Nanobody variants against a cyanobacterial peptidylprolyl isomerase

A protein surface that mixes nonpolar side chains, charged groups and exposed backbone poses a double problem: a binder has to cover the greasy parts without stranding polar groups away from water or a hydrogen-bond partner. The site examined here, formed by loops, helices and strands of a peptidylprolyl isomerase from Cyanophyceae, was of this kind. All structures and binding outcomes were computed, not measured.

Target sequence: MAASPPFIVINGQQQLSLAQAVRYLQAAGKLDEMIGEILRQFVLDQALGDRAAGQPTGAAVEAAIAHFRQQADLTDPLAFQTWLESQGLDAEALQTQTQRELQLRQLRDRLTEPHLSQYFIERKLDLDQVVLSRLAVGDRDLAEELYQQLLEGASFETLAQDYSQTGDRLFNGMLGLLSRGSLPDALRAAVDAATPGDVLPPLFIEQENLWCVFRLDRVLPATLDHPEVLETLRNELFDQWIMRQLDGLDIEVLVGE

Starting nanobody (VHH) sequence: QVQLVESGGGLVQPGGSLRLSCAASGFTFSKYGIIWVRQAPGKGPEWIAYISDKETFLRDDSTKGRFTISRDNAKNTLYLQMTSLKPEDTALYYCARIGGVEDVGDYRGPGTQVTVSS

Co-folded model of the target and the binder:
């Protein structure tokens, strides 16, 4: 037995060892990504072994699996069994994996709780969202004239359709949901000083080489009371904690043969 | 090339429900915000629901929570679940890709007609 045992069997005859598979991942530029995930899983297992974590009840595990099956449209028993086989899992392995996922969620929540309020303050600029509409023209004097017409009650939608040079003119100038932190500095300053409904004075958007009149349609401030914000922040903090654990490891990668 | 194709429209009674779909191709769907817009006869376009690349969503208050936007990034498909439909919801419904301040492109589908009538 000179070679590693087979990892993949192709057409019942051709075999790839784990070392050959790793070399294929390296050739595809995917090896670092896979090593990163392996080390992440190692760090998570060490953390579960080192720390007191509550054991999820059997009912909690069953409920989590039932919820997953519903969300993945796998409530049909044959579809679920087929899916398990495609993942290389049986029902017991799924239960064990689900229990581990619930333990990790409890660990995440415990580790991140003391840091949530401060981290939220740091992230608030990016988490705050606004809805903007735009009317973009190439000529400053035209932008000023249209701005004045808007202040006098002209329809933003009509002027955007008639004058704007960007594709959003077909959607009444709507730019969608924008992170407050993603706005150019001058635009963010104007938005921060405005009230929803306000039309803002013309701004030159250098990247587009256009004079833009914006309207602030809505402000959507982030809050820790929103479950989706809380989940996002916990996951970000947990990932940072994992990266700090990884930075403390001395890693040597040895590709066989 | 970028394509968006809507489906699921039709004639429905007041109080009924419809689920619209928007199939996307030719771009990395998961990296873009997508919007549902409607245009009633003789009216300008009106956006009604938006979902970001991070699955944060916004709905226009005029629908009063009757419409729910969602996306399935594995299927490159956007959805609009409409309930409690009213005659004033009659319009051409279309989806469009939103690129933010830096995107000047015009990427929308041809639309699907929704008619709410007794």
């Amino acid at each position: 037995m000179a070679a590693s045992p087979p990892f993949i069997v192709i057409n019942g005859q051709q075999q790839l060892s784990l070392a050959q598979a790793v070399r294929y991942l390296q050739a595809a530029g995917k090896l670092d990504e896979m090593i990163g995930e392996i080390l992440r899983q190692f760090v998570l297992d060490q953390a579960l072994g080192d720390r007191a974590a509550g054991q999820p009840t059997g009912a909690a595990v069953e409920a989590a699996i039932a919820h997953f099956r519903q969300q993945a449209d796998l409530t049909d028993p044959l579809a679920f069994q087929t899916w398990l086989e495609s993942q290389g899992l049986d029902a017991e392995a799924l239960q064990t994996q689900t229990q581990r996922e619930l333990q990790l969620r409890q660990l995440r929540d415990r580790l991140t709780e003391p840091h949530l309020s401060q981290y939220f303050i740091e992230r608030k600029l990016d988490l705050d969202q606004v809805v903007l509409s735009r009317l973009a023209v190439g000529d400053r004097d035209l932008a000023e004239e249209l701005y004045q017409q808007l202040l006098e009650g002209a329809s933003f939608e009509t002027l955007a359709q008639d004058y704007s040079q960007t594709g959003d003119r077909l959607f009444n100038g709507m730019l969608g949901l924008l992170s407050r932190g993603s706005l150019p500095d001058a635009l963010r300053a104007a938005v921060d000083a405005a009230t929803p409904g306000d039309v803002l004075p013309p701004l030159f958007i250098e990247q587009e080489n256009l004079w833009c009149v914006f309207r602030l349609d809505r402000v959507l401030p982030a809050t820790l009371d929103h479950p989706e914000v809380l989940e996002t922040l916990r996951n970000e903090l947990f990932d940072q904690w994992i990266m700090r654990q990884l930075d403390g490891l001395d890693i040597e990668v040895l590709v066989g043969e | 090339q970028v394509q968006l194709v809507e489906s699921g429209g039709g004639l429905v009674q007041p109080g009924g429900s419809l689920r619209l779909s928007c199939a996307a191709s030719g771009f990395t769907f998961s990296k873009y915000g997508i919007i549902w817009v409607r245009q009633a006869p003789g009216k300008g376009p009106e956006w009604i629901a938006y979902i970001s690349d991070k699955e944060t969503f916004l709905r226009d208050d005029s629908t009063k929570g009757r419409f729910t936007i969602s996306r399935d990034n594995a299927k490159n498909t956007l959805y609009l679940q409409m309930t409690s439909l009213k005659p004033e919801d009659t319009a051409l419904y279309y989806c469009a890709r939103i690129g933010g301040v830096e995107d000047v492109g015009d990427y929308r589908g041809p639309g699907t007609q929704v008619t709410v009538s007794s």

Residues were numbered sequentially along each chain, not by an antibody scheme. All mutations were in the nanobody, and each variant was made from and compared with the best design so far, the parent.

Variant 1 combined p.Thr56Leu in CDR2 with p.Ile98Val in CDR3. Thr56 had rested on target Leu177, and Ile98 on target Phe171 and Leu175. The variant scored above the starting design and became the parent. Both new side chains kept those partners, while nanobody Tyr50 gained a hydrogen bond to the target Leu177 backbone and framework Arg108 reached target Leu170. Leucine may have suited its nonpolar neighbour better, or the smaller valine may have let the surfaces settle together, but the effects were not separated.

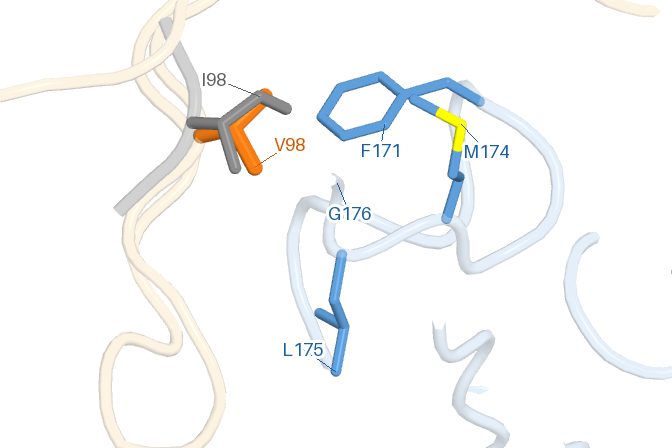
The p.Ile98Val site, with the old side chain gray, the new one orange and target Phe171, Met174, Leu175 and Gly176 blue. The close-ups each come from a single predicted structure, whose polar contacts are dashed; the text counts only contacts that most of the models share.

Variant 2 carried p.Tyr50Phe in CDR2. Besides making its hydrogen bond, Tyr50 had lain against target Met174, Gly176 and Leu177. This variant ranked far lower than the parent, and no reliable binding arrangement was predicted. Since phenylalanine lacks only the hydroxyl, the bond to the target backbone was probably important.

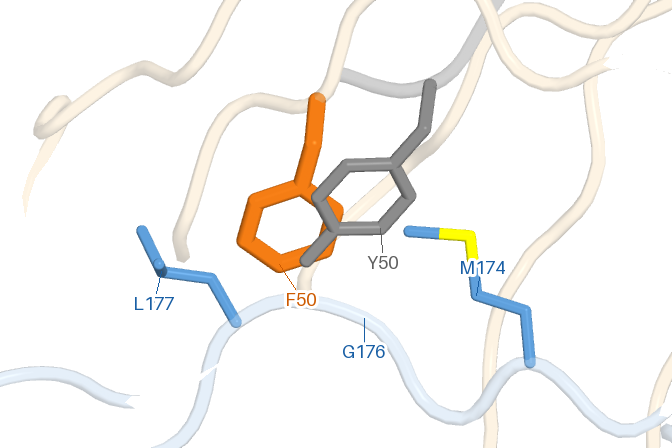
The p.Tyr50Phe site with target Met174, Gly176 and Leu177.

Variant 3 paired p.Gly100Ser and p.Glu102Phe in CDR3. Gly100 had only grazed target Arg134, Leu175 and Leu178, while Glu102 had touched target Gln207. The pair scored far below the parent. Ser100 remained in marginal contact, and Phe102 spread over target Pro184, Ile205 and Gln207, so the contacts did not explain the loss.

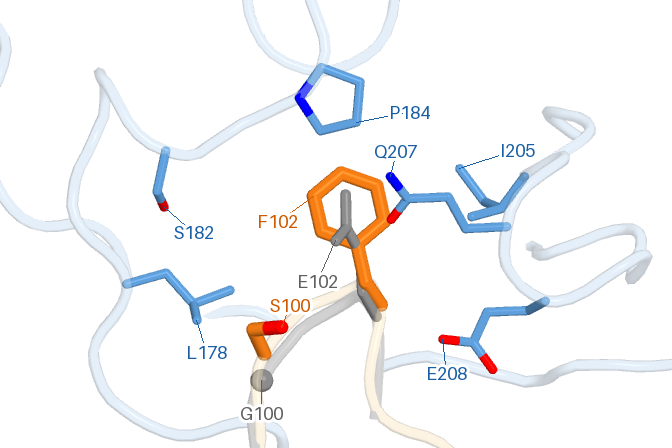
Mutations p.Glu102Phe and p.Gly100Ser with target Leu178, Pro184, Ile205 and Gln207.

In variant 4, p.Gly100Ala and p.Gly105Arg replaced two CDR3 glycines, the second of which had brushed target Gly167. It ranked far lower and could not be placed on the target with confidence. Glycine permits backbone angles that other residues resist, so either mutation might have distorted the loop.

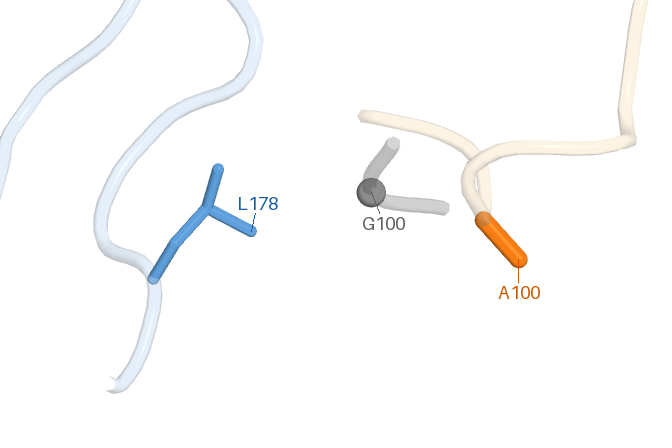
The p.Gly100Ala site beside target Leu178.

Variant 5 joined p.Tyr50Val to p.Ser52Met. Both old residues had met target Leu177, the serine only lightly. The variant scored far below the parent, leaving the modelled complex uncertain. Valine has neither the ring nor the hydroxyl of tyrosine, which could have accounted for this, although the added bulk of methionine was not ruled out.

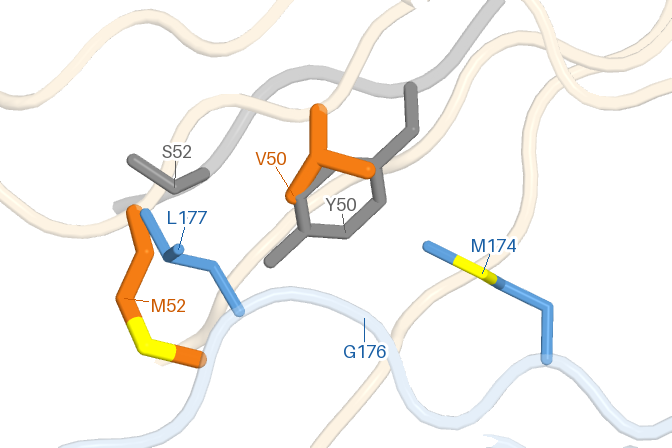
Mutations p.Tyr50Val and p.Ser52Met with target Met174, Gly176 and Leu177.

Variant 6 contained p.Tyr50Arg, facing the target's Met174 to Leu177 loop, and p.Asp103Glu, where the nanobody backbone had hydrogen-bonded to target Arg134. Its rank was far lower, and its contacts could not be assigned. A flexible, charged arginine was probably a poor substitute for a ring on this largely nonpolar patch; the part played by Glu103 was unknown.

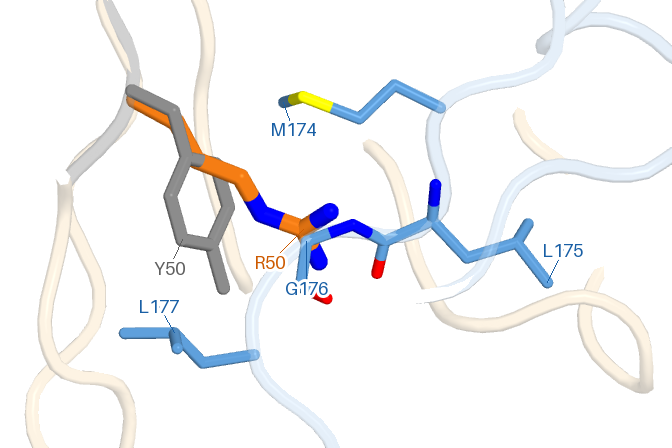
Mutation p.Tyr50Arg, overlaid on the parent's pose, with target Met174 to Leu177.

Variant 7 introduced p.Gly100Tyr and p.Gly105Leu, at the glycines that had skimmed target Leu178 and Gly167, respectively. It scored far below the parent and gave no dependable model of the complex. Large side chains may have crowded the interface or changed the path of CDR3.

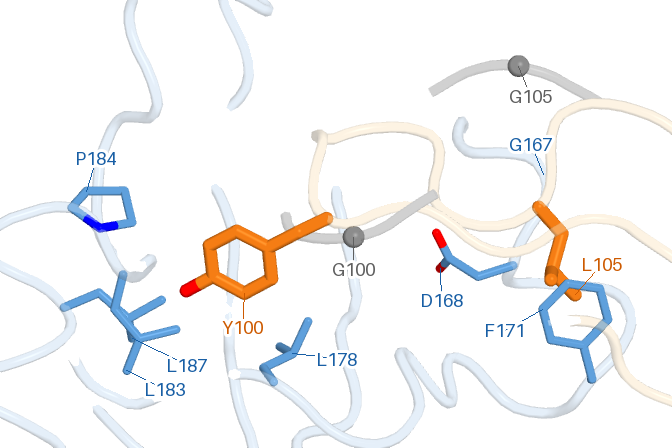
Mutations p.Gly105Leu and p.Gly100Tyr, overlaid on the parent's pose, with target Gly167, Phe171, Leu178 and Pro184.

Variant 8 used p.Tyr50Asn to put a small amide where the ring had covered target Met174, Gly176 and Leu177. It ranked far lower, with no well-defined position on the target. Asparagine can form hydrogen bonds but was presumably too short to make this one, suggesting that polarity alone was insufficient.

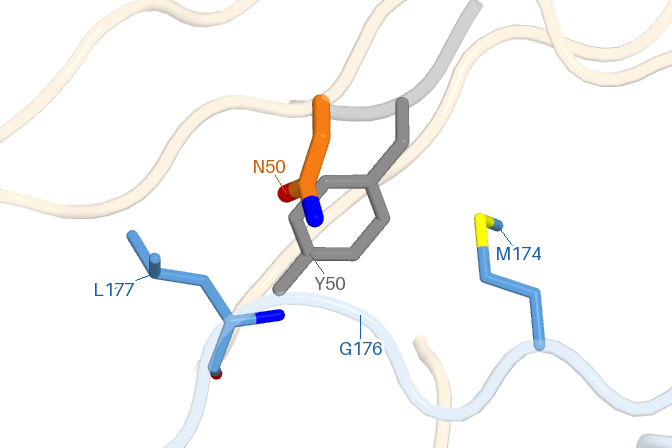
The p.Tyr50Asn site with target Met174, Gly176 and Leu177.

Variant 9 carried p.Gly100Ser alone, at the glycine lying near target Arg134, Leu175 and Leu178. It scored below the parent, even though the Ser100 backbone formed a hydrogen bond to target Arg134. A cost in loop conformation may have outweighed that bond. The loss was smaller than in variant 3, implying that Phe102 had added to the penalty in that combination.

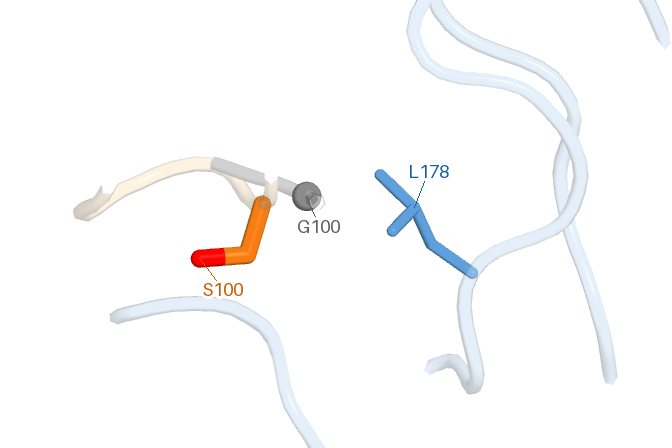
The p.Gly100Ser site beside target Leu178.

Variant 10 combined p.Leu58Ser in CDR2 with p.Asp106Glu in CDR3. Leu58 had been seated against target Val131 and Leu177, and Asp106 against target Gly167. The combination ranked far lower, and its placement was unresolved. Serine would have removed nonpolar contact with two aliphatic side chains, though this variant alone could not assign the loss.

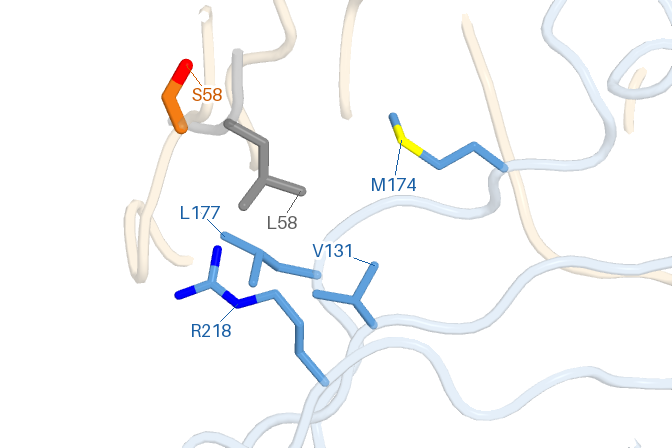
Mutation p.Leu58Ser, overlaid on the parent's pose, with target Val131, Met174, Leu177 and Arg218.

In variant 11, p.Tyr50Arg and p.Leu56Val altered two residues that had contacted target Leu177. The result scored far below the parent, with no trustworthy predicted interface. Given the earlier variants, losing the tyrosine was a likely cause, and any effect of the shorter valine was obscured.

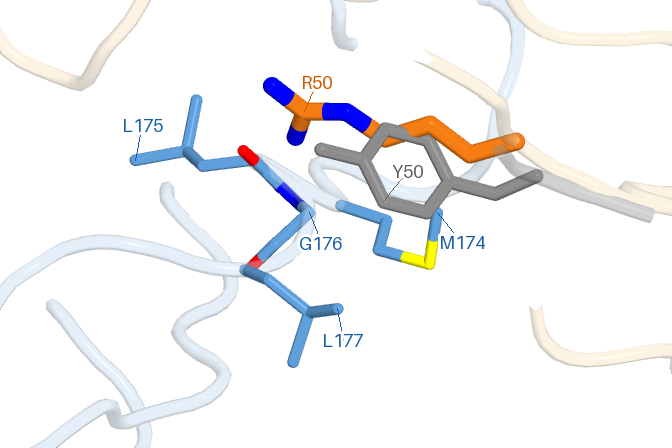
Mutation p.Tyr50Arg, superimposed on the parent's pose, with target Met174, Leu175, Gly176 and Leu177.

Variant 12 carried only p.Asp106Glu, at the aspartate that had touched target Gly167. It ranked higher and became the parent. Glu106 kept that contact and also met target Leu170, probably because its extra methylene gave more reach with the same charge. This pointed to p.Leu58Ser as the damaging mutation in variant 10.

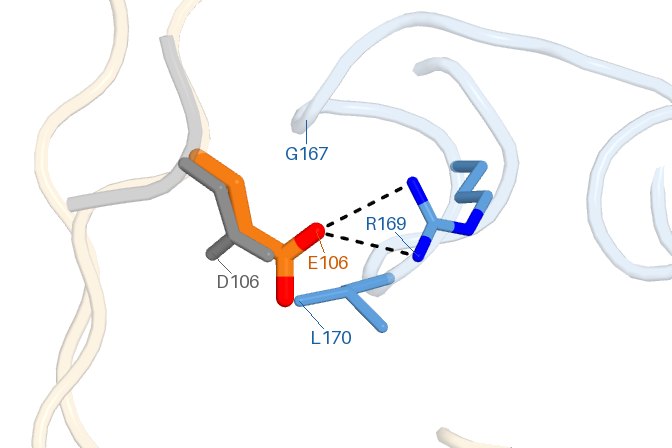
The p.Asp106Glu site with target Gly167, Arg169 and Leu170.

Variant 13 paired p.Tyr50Thr, opposite target Leu177, with p.Val101Lys in CDR3. Val101 had nestled against target Pro184, Leu187 and Phe214, with its backbone hydrogen-bonded to target Arg134. The variant scored far below the parent and could not be positioned reliably. Lysine would have brought a positive charge to a nonpolar patch near an arginine, but removing Tyr50 might have been enough by itself.

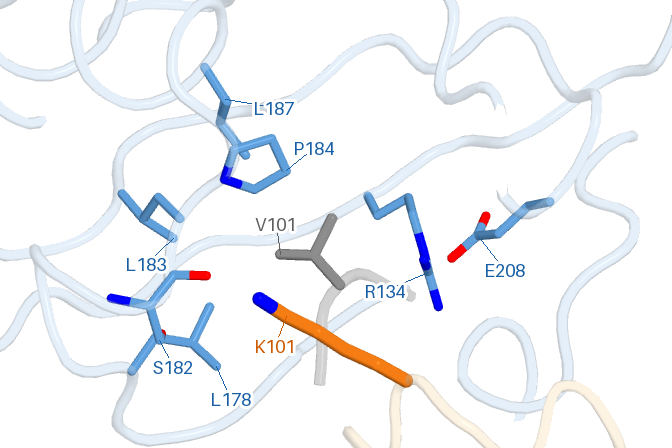
Mutation p.Val101Lys, overlaid on the parent's pose, with target Arg134, Leu178, Pro184 and Leu187.

Variant 14 combined p.Phe57Glu in CDR2 with p.Glu102Tyr. Phe57 had made glancing contact with target Leu177, and Glu102 had leaned on target Gln207. This pair scored above the parent and was carried forward. Glu57 had no persistent target partner, Tyr102 covered target Pro184, Ile205 and Gln207, and framework Trp47 gained contact with target Asn172. Aromatic packing on proline and isoleucine was a plausible benefit, yet Phe102 had reached the same residues in the low-ranking variant 3. The difference could have come from the tyrosine hydroxyl, the retained Gly100 or the new Glu57.

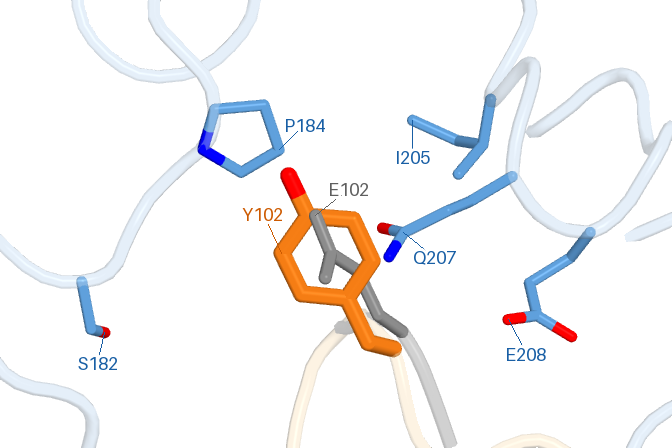
The p.Glu102Tyr site with target Ser182, Pro184, Ile205, Gln207 and Glu208.

Variant 15 introduced p.Tyr50Gln and p.Val101Gln. The tyrosine had bonded to the target Leu177 backbone, and the valine had contacted target Pro184 and Phe214. It ranked far lower, and the prediction was too uncertain to define contacts. Flexible amides probably suited neither nonpolar patch, though their contributions could not be distinguished.

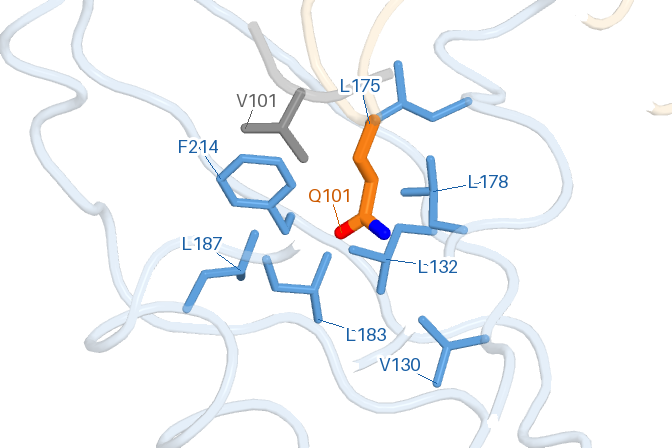
Mutation p.Val101Gln, overlaid on the parent's pose, with target Leu178, Leu183, Leu187 and Phe214.

Variant 16 carried p.Ile34Met in CDR1, where isoleucine had made no lasting contact with the target. It ranked about level with the parent, which was retained. Met34 likewise stayed out of the interface, consistent with a tolerated exchange of nonpolar residues.

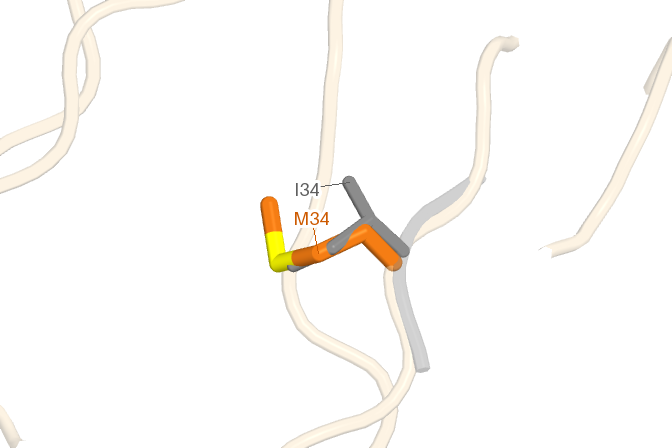
The p.Ile34Met site, with no target residue close enough to be drawn.

The best design overall was variant 14, which held p.Thr56Leu, p.Phe57Glu, p.Ile98Val, p.Glu102Tyr and p.Asp106Glu. It ranked far higher than the starting nanobody in predicted binding, and its interface was modelled with moderate confidence.

Final sequence: QVQLVESGGGLVQPGGSLRLSCAASGFTFSKYGIIWVRQAPGKGPEWIAYISDKELELRDDSTKGRFTISRDNAKNTLYLQMTSLKPEDTALYYCARVGGVYDVGEYRGPGTQVTVSS

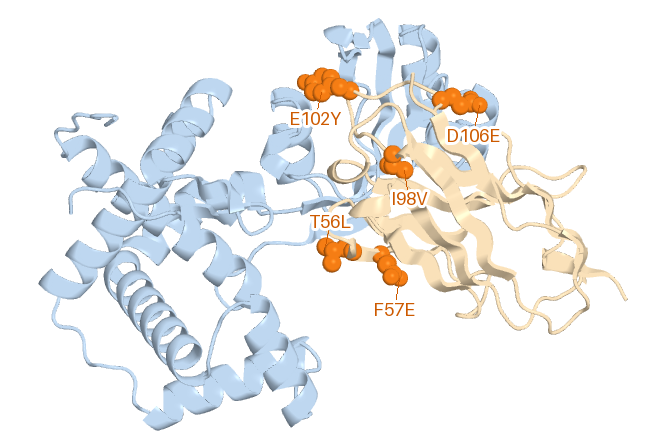
The whole final complex, with the target pale blue, the nanobody pale orange and side chains that differ from the start as orange spheres.

Overall, the predictions favored nonpolar coverage of the target's Phe171 to Leu177 stretch, secured by a hydrogen bond to its backbone. Nanobody Tyr50 supplied both ring and hydroxyl, and every variant lacking it ranked far lower. Leu58 appeared to need its hydrophobic bulk against target Val131 and Leu177, with Leu56 alongside. Nanobody Ile35, Val37, Trp47, Ala96 and Val98 surrounded target Phe171, although only position 98 was varied.

In CDR3, the predictions favored glutamate over aspartate at 106, within reach of target Leu170. On the weaker evidence of paired mutations, they also favored a compact nonpolar valine at 101 and tyrosine at 102, both beside target Pro184. The loop's backbone bonded to target Arg134 and Gly167, and its shape seemed best served by glycine at 100 and possibly at 105. The changes to avoid, by these predictions, were replacing Tyr50, putting a small polar residue at 58 and adding a side chain at 100, and less certainly adding bulk at 105 or polarity at 101.